Minibinder variants against a TfoX-like protein from Streptosporangiales

Target, the TfoX-like protein or possibly one domain of it: MTHDVVALVRESPTMRTLADAMVDTGPDLRVREAGGGALLQLHRGDGVALVSIEAARRVDVPGEVARLLGSRVAARMPEPCWWVEVRASSTEEAAAELAHRFADSLTARVGGTVWPEREGEDR

Starting design, a minibinder of 69 residues: MSEPERRAVKALEEFKKAVEATKDPKIKKEAQANLEEYERAAAEFPRSGELYAIVLSWLLKNAYKRYFQ

The two are predicted to dock like this:
Amino acid sequence: MTHDVVALVRESPTMRTLADAMVDTGPDLRVREAGGGALLQLHRGDGVALVSIEAARRVDVPGEVARLLGSRVAARMPEPCWWVEVRASSTEEAAAELAHRFADSLTARVGGTVWPEREGEDR
Amino acid sequence: MSEPERRAVKALEEFKKAVEATKDPKIKKEAQANLEEYERAAAEFPRSGELYAIVLSWLLKNAYKRYFQ
């Protein structure tokens, strides 16, 4: 029961880009390492994880985005494409919105698209 | 200097040592470009705060793993 958001971006995010996207998500949020260093987690200072962010990976396999996420987002993916997985906590009501906000900020800064599309954006 | 900043500086020093020690010219070239970016980021600590230090430390540790493990 997780809410996964994927940012498909033109370049691997820099330290500044990641940090600025975190501030855009919520200026009062704090960050910590988690998952033995595999993740950065955003929380509100109480240690309760709201959003987990994985390191960017380059998409090297043709058709992988279409196979995993569908042809609509694949038609919008950047070239080259970097995959940033963003997971919202299933136990925190605001977490899904924050995960999307982070992904939106990241793609606005470095170019790209977000999967899944937010409710209402298909219309 | 804050604890997250100390960790980032330590991670930067470890990454720099690994770049200097590697003999594979392709790995060295790619890692050197990353090192230069990370050194610029570290120079911003007086203006940046805890969030930037934690992110930089994380990026450095992941780069170390990617290139040297």
């Amino acid at each position: 029961m997780t809410h996964d958001v994927v940012a498909l971006v033109r370049e691997s995010p820099t330290m500044r880009t990641l940090a600025d996207a975190m501030v855009d998500t919520g200026p009062d949020l704090r960050v910590r390492e988690a998952g033995g260093g595999a993740l950065l987690q955003l929380h509100r200072g109480d240690g309760v994880a709201l959003v987990s962010i994985e390191a960017a990976r380059r998409v090297d396999v043709p058709g992988e985005v279409a196979r995993l996420l569908g042809s609509r987002v694949a038609a919008r993916m950047p070239e080259p494409c970097w995959w940033v997985e963003v997971r919202a906590s299933s136990t925190e009501e605001a977490a899904a919105e924050l995960a999307h906000r982070f992904a939106d900020s990241l793609t606005a800064r470095v170019g790209g698209t977000v999967w899944p599309e937010r409710e209402g954006e298909d219309r | 200097m804050s604890e997250p900043e100390r960790r980032a500086v330590k991670a930067l020093e470890e990454f720099k040592k690994a770049v200097e020690a590697t003999k594979d010219p392709k790995i060295k070239k790619e890692a050197q470009a990353n090192l230069e970016e990370y050194e610029r980021a570290a120079a911003e600590f007086p203006r940046s705060g805890e969030l930037y230090a934690i992110v930089l430390s994380w990026l450095l540790k992941n780069a170390y793993k990617r290139y040297f493990q």

The site on the target combined a helical face bearing Met15, Arg16, Leu18, Ala19 and Met22 with strands bearing Arg30, Val31, Glu33, Leu39 and Leu40, plus adjoining loops. Helix 3 of the starting binder lay against it through Leu51, Tyr52, Ile54, Val55, Leu56, Trp58 and Leu59, while its Glu50 and Lys61 formed salt bridges with target Arg30 and Glu33, respectively. Binder helix 2 met target Thr14, Met15 and Arg16. All structures and binding effects described here were computed, not measured.

Trial 1 introduced Leu51→Lys in binder helix 3, and predicted binding was about the same as for the starting design. Leucine had rested against target Ala19, Met22 and Val31. Lysine kept the Val31 contact and hydrogen-bonded to the backbone of target Pro27 and Leu29, so its polar tip may have made up for the lost hydrophobic packing. Leu51 was retained.

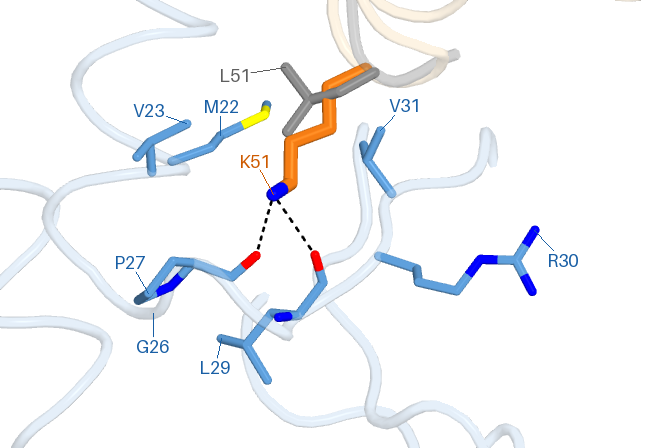
Leu51→Lys near target Met22, Pro27, Leu29 and Val31, with the old side chain gray, the new one orange and target residues blue. In every panel, a dashed line is a polar contact in that particular model; a bond that most other predictions lack is treated as absent in the text.

In trial 2, the computed verdict on Trp58→Phe in helix 3 was that binding held steady. Tryptophan had covered target Glu33, Ala38, Leu39, Leu40, Glu54 and Ala55 and donated a hydrogen bond to the Gly37 backbone. Phenylalanine lost that bond and the glutamate contacts but still lay against target Gly37 through Leu40 and Ala55. A smaller aromatic ring apparently sufficed, but it offered no advantage and Trp58 stayed.

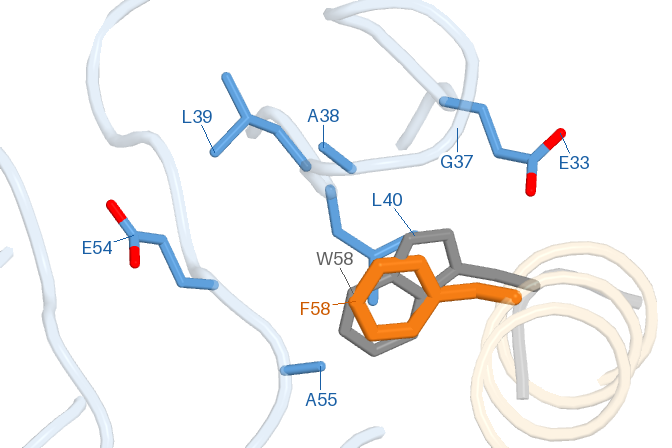
Trp58→Phe with target Glu33, Gly37, Leu39, Leu40 and Ala55.

Trial 3, Tyr52→Trp in helix 3, left modelled affinity on par with the starting design. Tyrosine had touched target Met15 and Ala19 and hydrogen-bonded to Asp20. The larger ring kept the nonpolar contacts and reached target Arg16 but gave up the hydrogen bond, plausibly an even trade. The mutation was not kept.

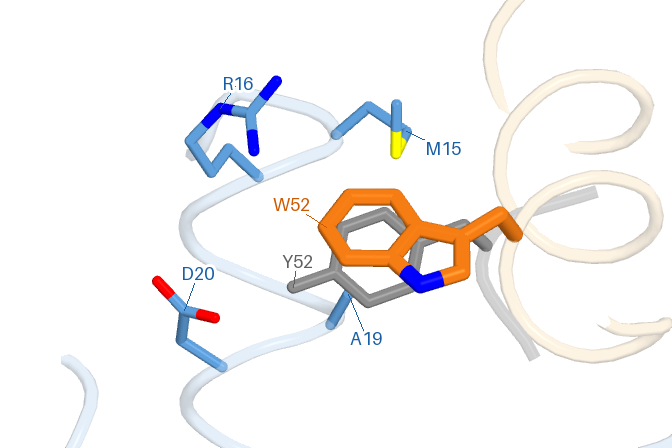
Tyr52→Trp with target Met15, Arg16, Ala19 and Asp20.

Carrying Ala41→Asp in helix 2, the binder of trial 4 was predicted to bind more strongly than the starting design. Both side chains lay against target Met15, and the salt bridge from binder Glu44 to target Arg16 disappeared. An extra negative charge might suit the neighborhood of that arginine, but the contacts themselves did not explain the gain. This variant became the best design so far.

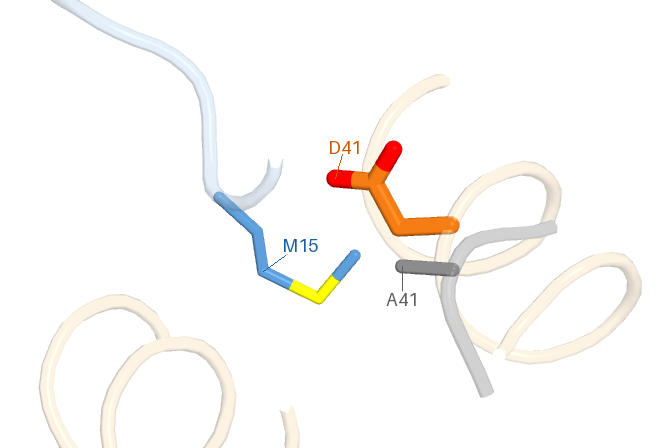
Ala41→Asp with target Met15.

For Asn62→Leu in helix 3, the prediction in trial 5 was essentially unchanged binding. Asparagine had sat against target Ala55, whereas leucine only grazed Gly37 and Ala55. A hydrophobic side chain helps mainly when it is buried, and this one seemingly found little to cover. Asn62 remained.

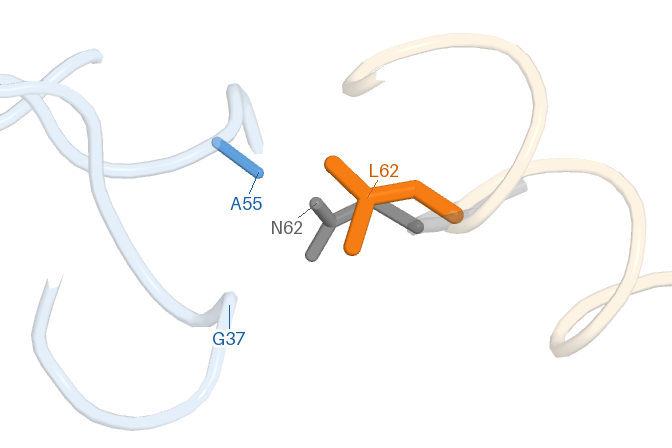
Asn62→Leu with target Gly37 and Ala55.

Trial 6, Arg66→Tyr in helix 3, gave looser predicted binding than the best design so far. Arginine had hydrogen-bonded to the backbone of target Ala56, while tyrosine made no lasting contact with the target. The long, flexible donor was probably better able to reach this loop. Binder Glu44 regained its salt bridge with target Arg16, evidently without making up the loss, and Arg66 was kept.

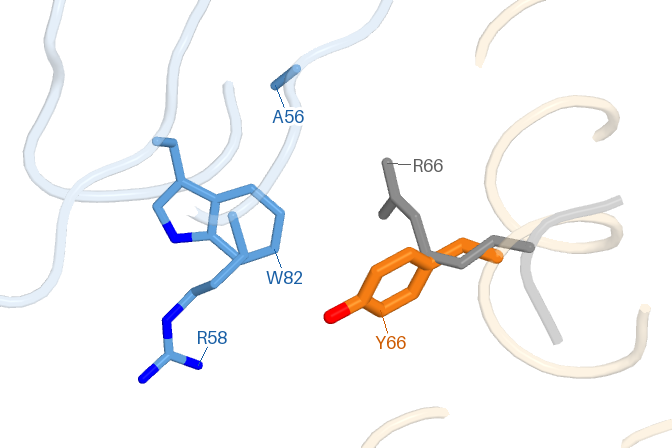
Arg66→Tyr with target Ala56, Arg58 and Trp82.

With Trp58→Met, the binder of trial 7 was expected to be weaker than the best design so far. Methionine held on to target Leu40 and Ala55 but lost Glu33, Leu39, Glu54 and the hydrogen bond to Gly37. A flexible chain probably could not cover this surface as a flat ring did. Elsewhere, binder Glu44, Ile54 and Ser57 gained contacts with target Arg16, Arg32 and Glu33, respectively, while binder Glu37 and Leu51 lost theirs with target Thr14 and Met22. The mutation was dropped.

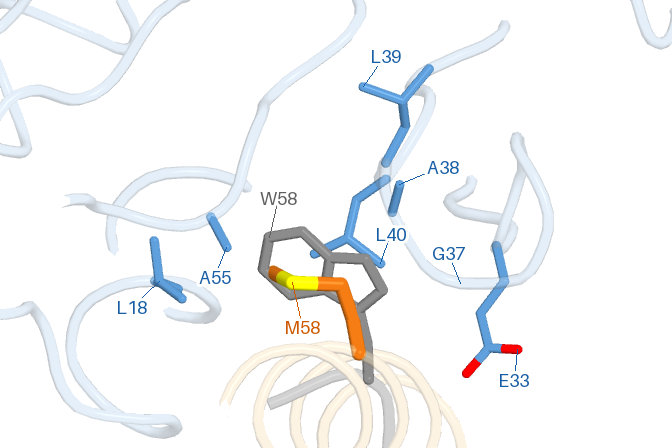
Trp58→Met with target Glu33, Gly37, Leu39, Leu40 and Ala55.

In trial 8, the verdict on Tyr52→Ala was little change in computed binding. Alanine touched only target Met15, giving up the ring's contacts with Arg16 and Ala19 and the hydrogen bond to Asp20. Binder Glu44 again paired with target Arg16. Either that bridge compensated or the tyrosine had contributed little overall. Tyr52 was left in place.

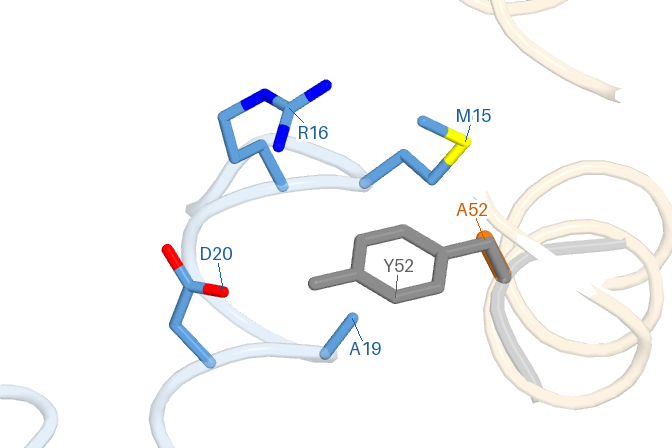
Tyr52→Ala with target Met15, Arg16, Ala19 and Asp20.

Trial 9, Phe45→Leu in helix 2, made predicted binding far tighter than that of the best design so far. Phenylalanine had pressed against target Met15, which leucine only brushed, and binder Leu59 gained a contact with target Thr14. The smaller side chain may have let the binder's helices settle better around the methionine, although such modest contact changes did not account for so large a gain. Leu45 was carried forward with Asp41.

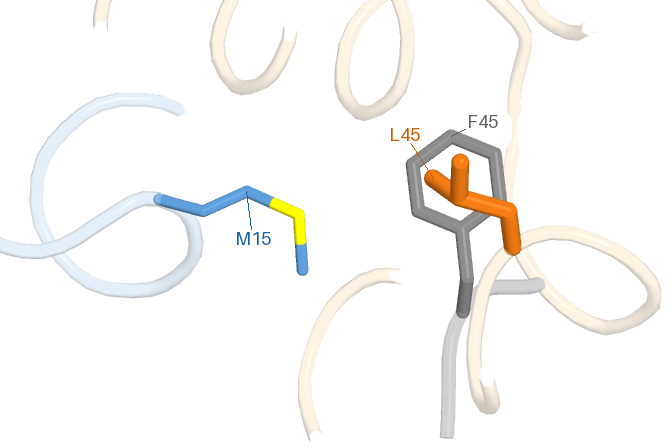
Phe45→Leu with target Met15.

Carrying Glu37→Ala in helix 2, the binder of trial 10 was predicted to bind much like the best design so far. Glutamate had been only in glancing contact with target Thr14, and alanine had no persistent partner. There was apparently little to lose at this edge of the interface. Glu37 stayed.

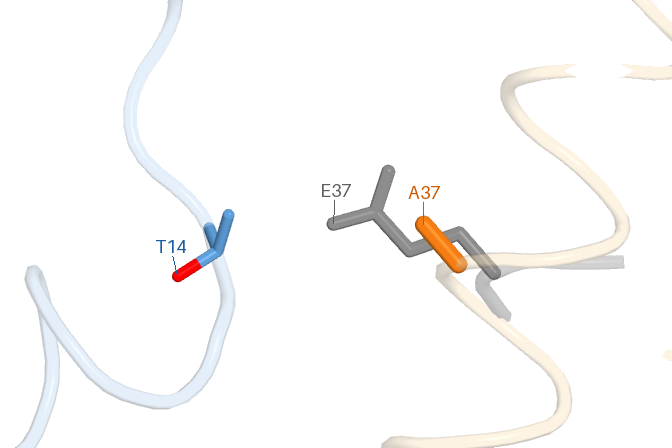
Glu37→Ala with target Thr14.

For Tyr52→Arg in trial 11, modelled binding held steady. Arginine kept the contacts with target Met15 and Ala19 and replaced the hydrogen bond to Asp20 with a salt bridge, but it also brought a positive charge close to target Arg16. Attraction and repulsion may have cancelled. Binder Asn62 gained contacts with target Gly37 and Ala55, while binder Leu59 lost target Thr14. The mutation was not adopted.

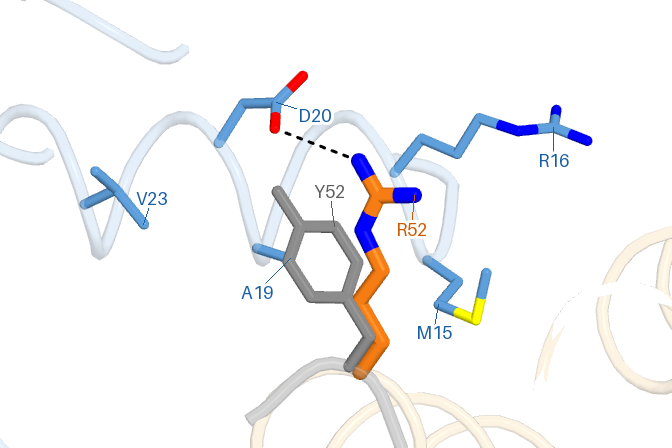
Tyr52→Arg with target Met15, Arg16, Ala19 and Asp20.

Trial 12, Leu56→Tyr in helix 3, lowered predicted affinity relative to the best design so far. Both residues lay against target Met15, so the contacts offered no clear explanation. A bulkier ring with a polar hydroxyl may have fitted less comfortably beside the methionine. Leu56 was retained.

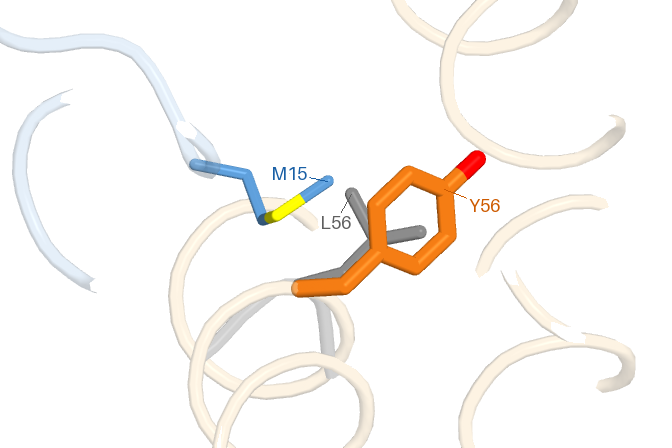
Leu56→Tyr with target Met15.

With Trp58→Leu, the binder of trial 13 was expected to be far weaker than the best design so far. Leucine touched target Ala38, Leu39 and Leu40 but lost Glu33, Glu54, Ala55 and the Gly37 hydrogen bond, although binder Asn62 picked up target Ala55. Phenylalanine had done without the same bond at no evident cost, so the missing aromatic face was the likelier cause. Trp58 was kept.

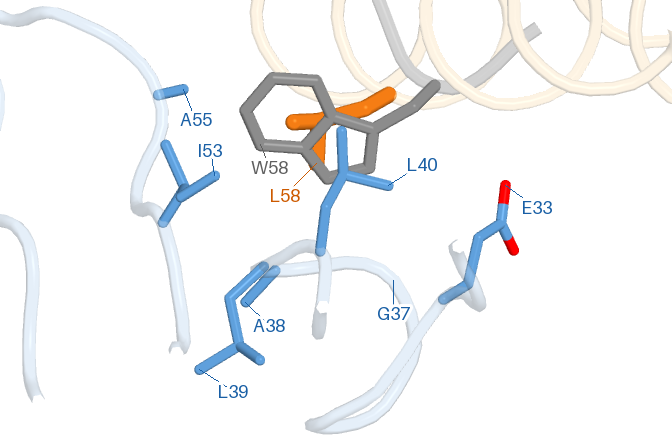
Trp58→Leu with target Glu33, Gly37, Ala38, Leu39, Leu40 and Ala55.

In trial 14, the computed verdict on Lys61→Trp in helix 3 was no real change in binding. The salt bridge to target Glu33 vanished and tryptophan found no stable hold on the target, while binder Asn62 gained contact with target Ala55. Salt bridges open to water often add little net energy, which may have been the case here. Lys61 remained.

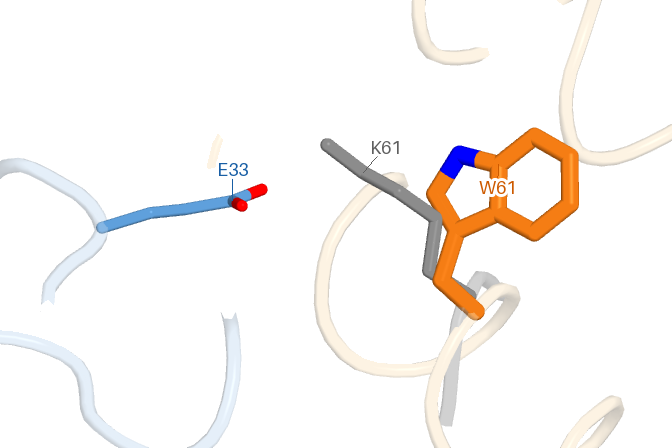
Lys61→Trp with target Glu33.

Trial 15, Lys61→Ile, left predicted affinity level with the best design so far. Isoleucine merely skimmed target Glu33, and binder Asn62 gained a hydrogen bond to the backbone of target Gly37. This again suggested that the lysine's salt bridge was dispensable, but the mutation brought no benefit and was set aside.

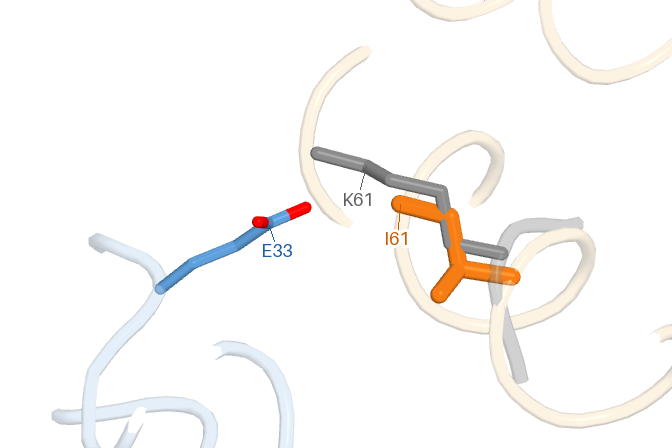
Lys61→Ile with target Glu33.

Carrying Leu51→Trp, the binder of trial 16 was predicted to bind more weakly than the best design so far. Tryptophan still met target Ala19 and Met22 but lost Val31, and binder Leu59 parted from target Thr14. Leucine and the tolerated lysine had both reached that valine, so the rigid ring may have been too bulky to sit between the target's helix and strand. Leu51 stayed.

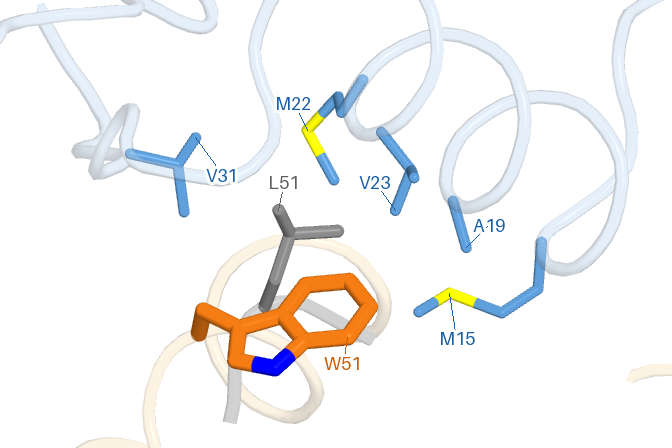
Leu51→Trp with target Ala19, Met22 and Val31.

For Tyr52→Glu in trial 17, computed binding improved over the best design so far. Glutamate preserved the contacts with target Met15, Arg16 and Ala19 and exchanged the hydrogen bond to Asp20 for a salt bridge with Arg16. Binder Glu44 also came to rest against target Met15. Because tryptophan, alanine and arginine had made little difference at this position, a charge complementary to the target's arginine was the likeliest source of the gain. Glu52 was kept.

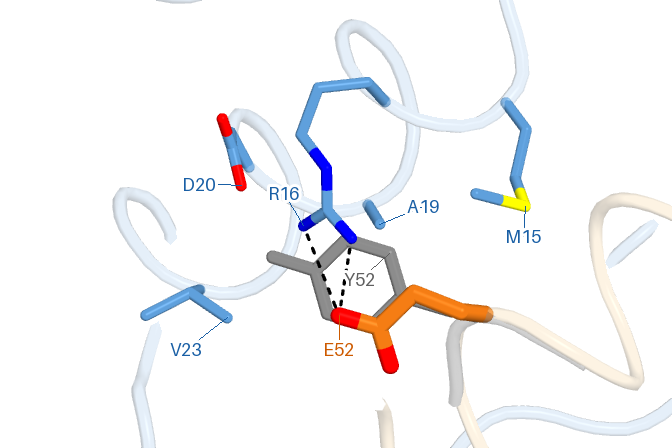
Tyr52→Glu with target Met15, Arg16, Ala19 and Asp20.

The best design overall was Ala41→Asp/Phe45→Leu/Tyr52→Glu. It was predicted to bind far better than the starting design, and its interface was modelled with confidence.

Final design: MSEPERRAVKALEEFKKAVEATKDPKIKKEAQANLEEYERDAAELPRSGELEAIVLSWLLKNAYKRYFQ

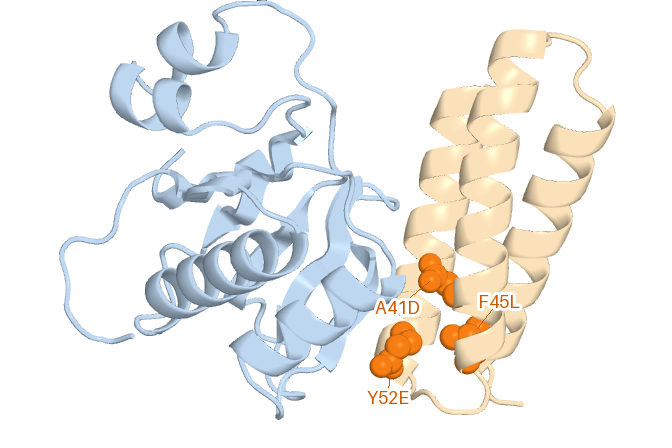
The whole final complex, with the target pale blue, the binder pale orange and the side chains of Ala41→Asp/Phe45→Leu/Tyr52→Glu as orange spheres.

Taken together, the predictions favored a binder whose helix 3 laid a hydrophobic face across the target's helix and strands. Binder position 58 needed an aromatic ring over target Leu39, Leu40 and Ala55, with tryptophan or phenylalanine serving about equally. Position 51 accepted leucine or lysine, both of which reached target Val31. Around target Met15, leucine was preferred to the aromatic residues tried at binder positions 45 and 56. Binder Ile54, Val55 and Leu59 completed the hydrophobic face but were never varied.

Among polar residues, the predictions favored glutamate at binder position 52, paired with target Arg16, aspartate at 41, and arginine over tyrosine at 66. The substitutions tried at binder positions 37, 61 and 62 made little difference. The choices to avoid for predicted binding were methionine and especially leucine at 58, tryptophan at 51, phenylalanine at 45, and tyrosine at 56 or 66.